The starting design is a nanobody of 124 residues that rests its three CDR loops against helices, strands and loops of ribulose-phosphate 3-epimerase from the Bacteroidota/Chlorobiota group.

Starting design: QVQLVESGGGMVQPGGSLRLSCAASGFTVNDLYMSWVRRAPGKGPEWVSTIRRYRGYTSYADSVKGRFTISRDNAKNTLYLQMNSLKPEDTALYYCTAAKRLFNPYDVEEFDYWGQGTQVTVSS

Target: MNKPKIAPSLLAADFGNLQRDVELVNRSEADWHHIDIMDGVFVPNISFGMPVLKAIASHATKPLDVHLMIVDPDRYIDTFADLGAAVLTVHYEACTHLHRTLQAIKNAGMQTGVALNPHTPVSLLSEIIEDTDLVCLMSVNPGFGGQSFIENTYQKIKELKELIQLRNTETLIEIDGGVNADNAKMLVDTGANVLVAGSFVFNSSDPEETIRLLKQKVS

Computed backbone of the complex, before any changes:
Amino acid sequence: MNKPKIAPSLLAADFGNLQRDVELVNRSEADWHHIDIMDGVFVPNISFGMPVLKAIASHATKPLDVHLMIVDPDRYIDTFADLGAAVLTVHYEACTHLHRTLQAIKNAGMQTGVALNPHTPVSLLSEIIEDTDLVCLMSVNPGFGGQSFIENTYQKIKELKELIQLRNTETLIEIDGGVNADNAKMLVDTGANVLVAGSFVFNSSDPEETIRLLKQKVS
Amino acid sequence: QVQLVESGGGMVQPGGSLRLSCAASGFTVNDLYMSWVRRAPGKGPEWVSTIRRYRGYTSYADSVKGRFTISRDNAKNTLYLQMNSLKPEDTALYYCTAAKRLFNPYDVEEFDYWGQGTQVTVSS
């Protein structure tokens, strides 16, 4: 039985005080550090790369949940394994040979993740769900913070939960984008296992308390 | 069908060494996340070390880094824990564990299979 997990997105952290914010998540009730890698090609923004992740990893005491919003992610699978990623999530839309990509991630010793942009239907996962440890449903368009939650995400969660049950896998459902206190409970009740929260946490007056209250609300 | 059988525990003086073994059957040790978890008297389970499937990346709890080494022998289907510079606080029942999925080794509910444990006692 999987208890809901909270994964604060360090993309919304204060990059001038990154160690402080990593250590804040460490002592909080959060479960994972969520890491958003953007290349400026798959999405119209560049976030951060391997040197910054190495610094995060040197201070993090909780698992690294790495989300690659990049083209041709196969190039970096071993690199992210060496940097300590617990799960490596690639976008369905970035992988011409997704089955081969997931095998490479698995063989590098990481959990396998697949992210879907808002427009990509859950049914496309039917042939690879048994190779997938985590599915990340984007509830905003990737590449920008501060976007409003896309309500169709609830229907996608229902469809994904049905697929997981039909194929009898233990795949986790992760939601990334626009998560806050108002939608967190319904997301979990609908079937989400992992909630990624960025600005809701880090722009609050007390991020550690915000994480605690969010965890309490979904428990 | 899955079995994990630990051995190699015993009594040792502070500063001494022990090597624990875990014979696995019903699966190949290379295919799962293999870990050691310990339970000290009066305490809950504490993760000690993990070796990841396939590529074999290792990780350790801060309390044992530099003193303990996890390894496996795929030909013998056996997991090992070499424990050096042992301290009285290392006294515990040591469990061999395995997981199909392991996002967080500190969450003991993620371990699917557990051995019976082997006792390690460090005392003068």

Numbering is sequential along each chain and follows no antibody scheme. In CDR1, Tyr33 lies against target Gly109 and Gln111. CDR2 meets target Asp133 with Arg53, and target Asp78 and Asp82 with Arg55. In CDR3, Arg101 pairs with target Asp133 and Glu170, while Phe103 covers a largely hydrophobic patch.

The structures are computed rather than measured, and every verdict on binding is a prediction drawn from a modeled interface. Each step changes the best design so far, called the parent.

## Step 1: R55K

Arg55 forms salt bridges with target Asp78 and Asp82 and touches target Ala108. What does R55K, which keeps the charge, do?

The design ranks about the same, so the parent stays. Lysine retains the Asp78 bridge and the Ala108 contact, suggesting that the bridge to Asp82 is dispensable.

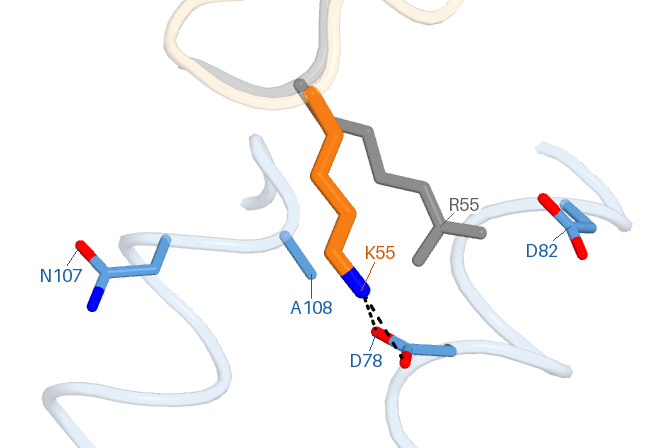
R55K, with the old side chain in gray, the new one in orange, and target Asp78, Asp82, Asn107 and Ala108 in blue. In every panel, a dashed line is a polar contact in that particular model; a bond that most other predictions lack is treated as absent in the text.

## Step 2: Y57L/F103R

Tyr57 hydrogen-bonds to target Asp82, and Phe103 sits among target Trp32, Val87, Leu134 and Leu172. How does Y57L/F103R fare?

It ranks far lower and is dropped, with no reliable pose to inspect. A charge in the hydrophobic patch is a plausible cause, but losing the tyrosine may also matter.

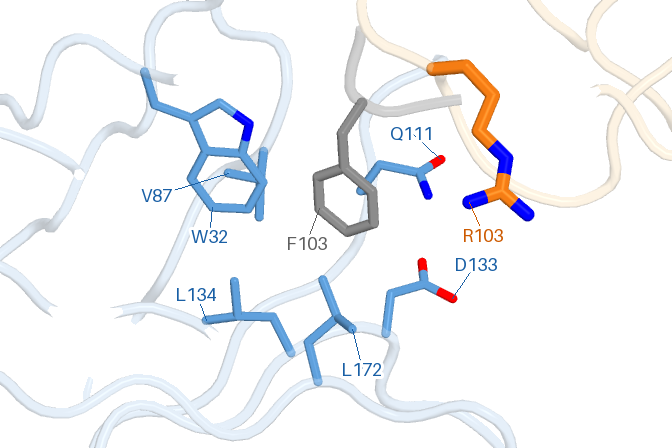
F103R laid onto the parent's pose, near target Trp32, Val87, Leu134 and Leu172.

## Step 3: R53D

Besides pairing with target Asp133, Arg53 leans on target Lys106 and hydrogen-bonds to the backbone of target Met110. What happens when R53D reverses its charge?

Predicted affinity decreases sharply, and the parent stands. The variant cannot be placed with confidence. Aspartate probably cannot replace arginine's contacts, and Asp133 may repel it.

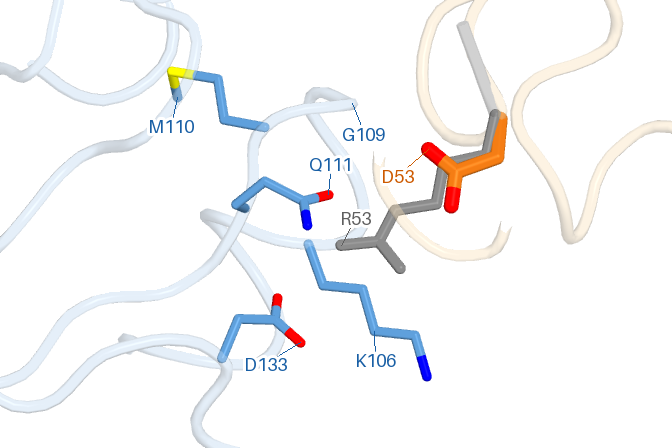
R53D laid onto the parent's pose, near target Lys106, Met110 and Asp133.

## Step 4: Y54G

Tyr54, in CDR2, rests against target Lys106 and Asn107 on a helix. What follows when Y54G removes the side chain?

The design ranks higher and becomes the parent. Gly54 only grazes Asn107. Elsewhere, Arg101 gains packing against target Asp133, and Arg55 loses its packing against target Asp78. Less bulk or a freer backbone may help the loop settle.

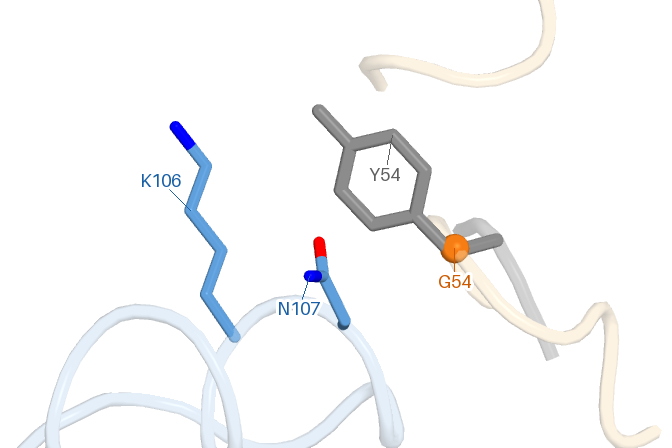
Y54G beside target Lys106 and Asn107.

## Step 5: E109Q

The binder's Glu109, in CDR3, makes no lasting contact with the target. Does neutralizing it with E109Q matter?

Predicted affinity is essentially unchanged, and the change is not kept. Gln109 also stays out of steady contact, which probably explains the result, despite small shifts around the binder's Arg101.

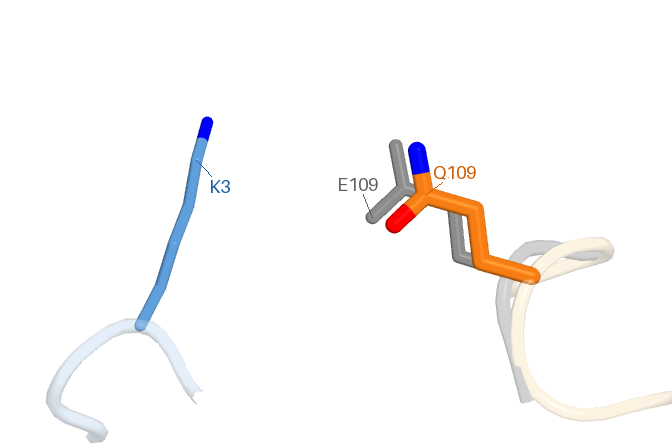
E109Q shown with target Lys3.

## Step 6: Y57K/R101N/E109Y

Tyr57 contacts target Ala81 and Asp82, Arg101 bridges to target Glu170, and the binder's Glu109 remains free. What is the effect of Y57K/R101N/E109Y?

The predicted effect is negative, so the parent stays. Lys57 hydrogen-bonds to the backbone of Ala81 and Asp82, Asn101 hydrogen-bonds to target Gln111 and Glu170, and Tyr109 finds no steady partner. These bonds may not repay the lost packing and salt bridge.

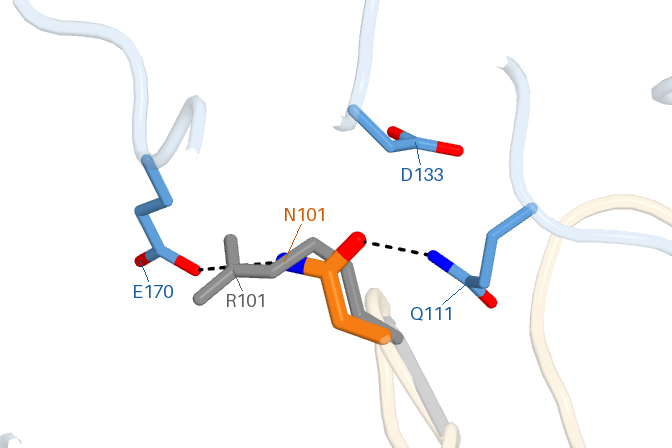
R101N among target Gln111, Asp133 and Glu170.

## Step 7: R101H/N104V

In CDR3, Arg101 lies against target Asp133 and Glu170, and Asn104 against target Pro63. Where does R101H/N104V rank?

It ranks lower and is set aside. His101 hydrogen-bonds to Asp133 and touches Glu170 without a salt bridge, while Val104 meets target Lys5. The binder's Tyr33 also loses some contacts. Weaker charge pairing could be responsible, though neither change is tested alone.

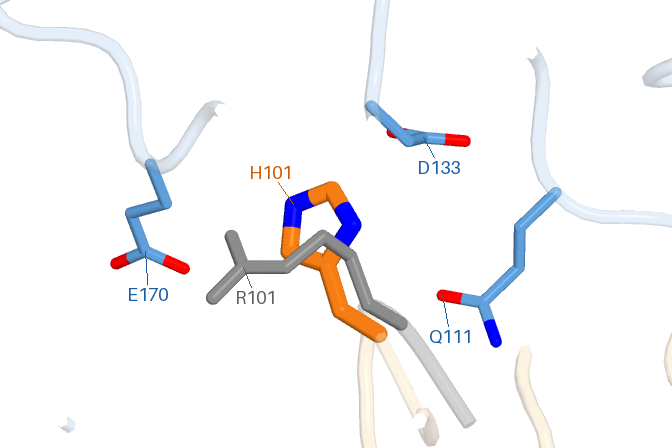
R101H among target Gln111, Asp133 and Glu170.

## Step 8: L102F/F103N

Leu102 hydrogen-bonds through its backbone to target Gln111, and Phe103 covers the hydrophobic patch. What if L102F/F103N moves the ring one position earlier?

Predicted affinity decreases, and the parent remains. Phe102 keeps the backbone bond and reaches target Ala86, but Asn103 merely brushes target Pro63. The relocated ring apparently does not make up for uncovering the patch.

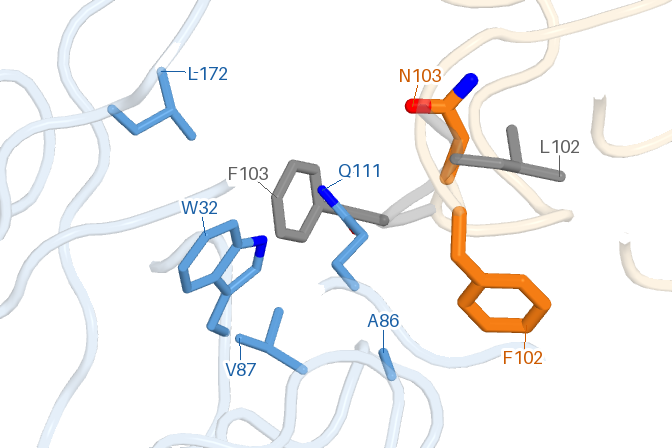
L102F/F103N with target Trp32, Ala86, Val87, Gln111 and Leu172.

## Step 9: G54A/R55Y/F103P

Gly54 skims target Asn107, Arg55 pairs with target Asp78, and Phe103 contacts target Trp32, Val87, Gln111 and Leu172. How does the design respond to G54A/R55Y/F103P?

The predicted effect is strongly negative, and the variant is discarded. No trustworthy pose emerges. The lost charge, the lost ring at 103 and tighter backbone constraints could each contribute.

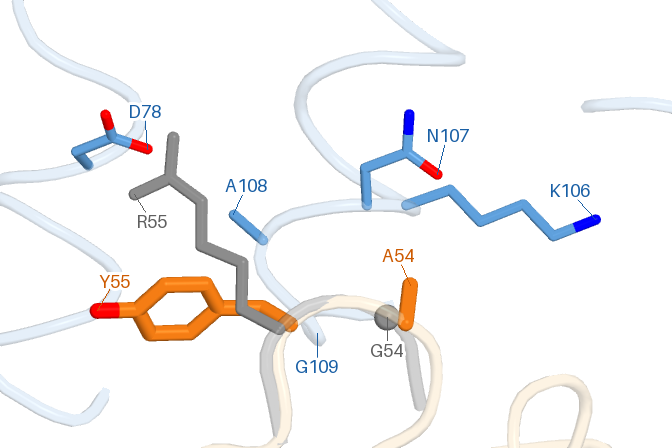
G54A/R55Y laid onto the parent's pose, near target Asp78, Asn107 and Ala108.

## Step 10: R53K

Arg53 links target Asp133 and the Met110 backbone while lying close to the like charge of target Lys106. What comes of the conservative change R53K?

The design ranks far lower, leaving the parent in place, and its pose is uncertain. With both lysine and aspartate faring badly, the site seems to need arginine's reach and flat, hydrogen-bonding guanidinium group, beyond a positive charge.

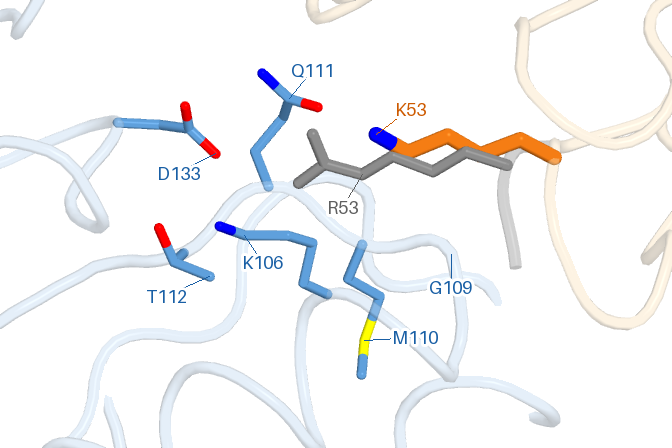
R53K laid onto the parent's pose, near target Lys106, Met110 and Asp133.

## Step 11: Y33S/R55K

Tyr33 packs and hydrogen-bonds against target Gly109 and Gln111, while Arg55 contacts target Asp78, Asn107 and Ala108. What does Y33S/R55K bring?

Predicted affinity increases greatly, making this the new parent. Ser33 hardly reaches Gly109, Lys55 keeps the Asp78 bridge, and Arg53 gains a hydrogen bond to the backbone of target Lys106. A smaller residue at 33 may let CDR2 seat better. R55K alone was neutral, but that parent still had Tyr54, so the credit belongs to the pair.

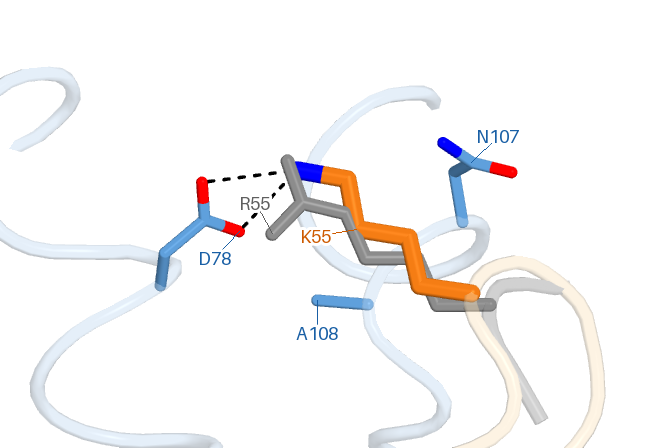
R55K beside target Asp78, Asn107 and Ala108.

## Step 12: R53D/F103Y

Arg53 now bonds to target Lys106, Met110 and Asp133, and Phe103 still occupies the hydrophobic patch. How does R53D/F103Y compare?

It ranks far lower and is rejected, yielding no dependable pose. R53D was already very damaging alone, so this says little about tyrosine at 103.

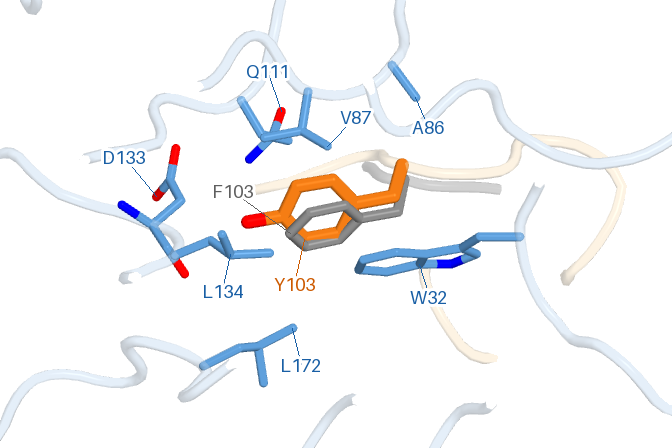
F103Y laid onto the parent's pose, near target Trp32, Val87, Gln111 and Leu172.

## Step 13: Y57Q/L102S

Tyr57 lies across target Ala81, Asp82 and Ala108, and the backbone of Leu102 bonds to target Gln111. What happens with the smaller, polar residues of Y57Q/L102S?

Predicted affinity decreases steeply, so the parent stays. Gln57 trades the ring's packing for a hydrogen bond to the Ala108 backbone, Ser102 keeps its backbone bond, and Arg53 loses its bond to target Lys106. The missing ring is a likely cost, although leucine may also help shape CDR3.

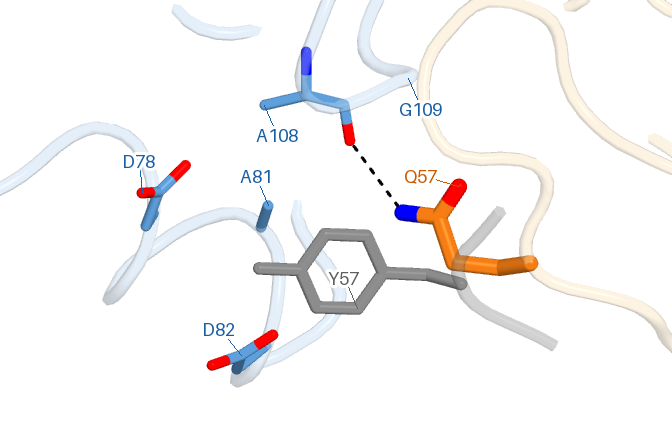
Y57Q near target Ala81, Asp82 and Ala108.

## Step 14: Y106L/V108L/F111Y

The binder's Tyr106, Val108 and Phe111, all in CDR3, have no persistent target contacts. Does Y106L/V108L/F111Y make a difference?

The predicted effect is positive, and the changes are kept. Leu106 lightly touches target Thr61, while the other two still lack steady partners. The contacts do not explain the gain.

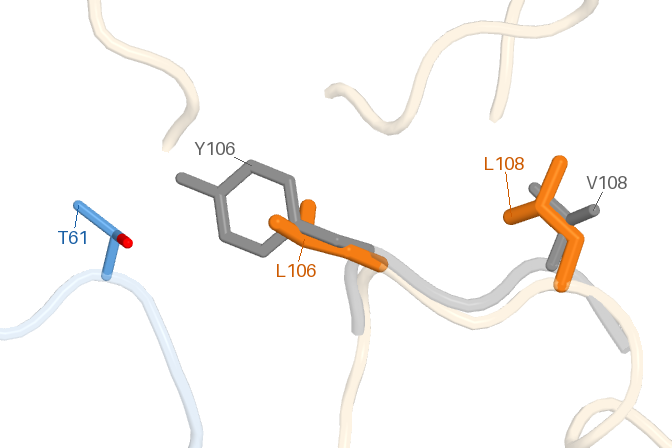
Y106L/V108L shown with target Thr61.

## What the predictions favor

The best design comes from step 14 and carries Y33S/Y54G/R55K/Y106L/V108L/F111Y. It ranks far higher than the start, with a confidently modeled interface.

Final design: QVQLVESGGGMVQPGGSLRLSCAASGFTVNDLSMSWVRRAPGKGPEWVSTIRRGKGYTSYADSVKGRFTISRDNAKNTLYLQMNSLKPEDTALYYCTAAKRLFNPLDLEEYDYWGQGTQVTVSS

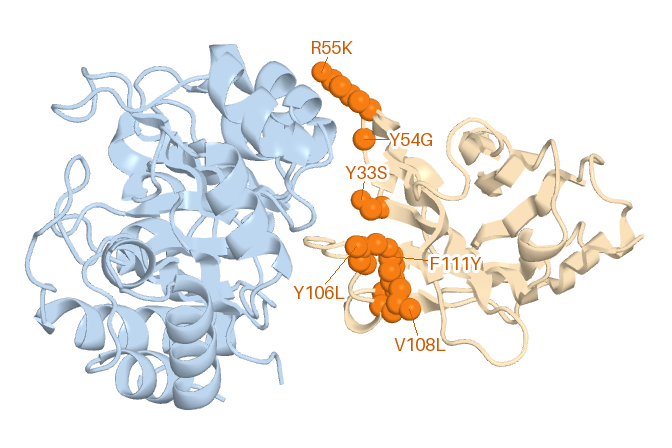
The final complex, with the target in pale blue, the binder in pale orange and side chains that differ from the start as orange spheres.

The predictions most clearly favor arginine at binder position 53, where it engages target Asp133 and the nearby backbone. Position 55 accepts lysine or arginine opposite target Asp78. Combined changes suggest keeping Phe103 on the target's Trp32, Val87 and Leu172 patch, Tyr57 against target Ala81 and Asp82, and Arg101 beside target Asp133 and Glu170. The backbone of Leu102 adds a hydrogen bond to target Gln111.

Around these anchors, the predictions favor glycine at 54, serine at 33 together with Lys55, and the CDR3 set of Leu106, Leu108 and Tyr111. They argue against replacing Arg53, even with lysine, and, less directly, against giving up the rings at 57 and 103 or the positive charge at 101.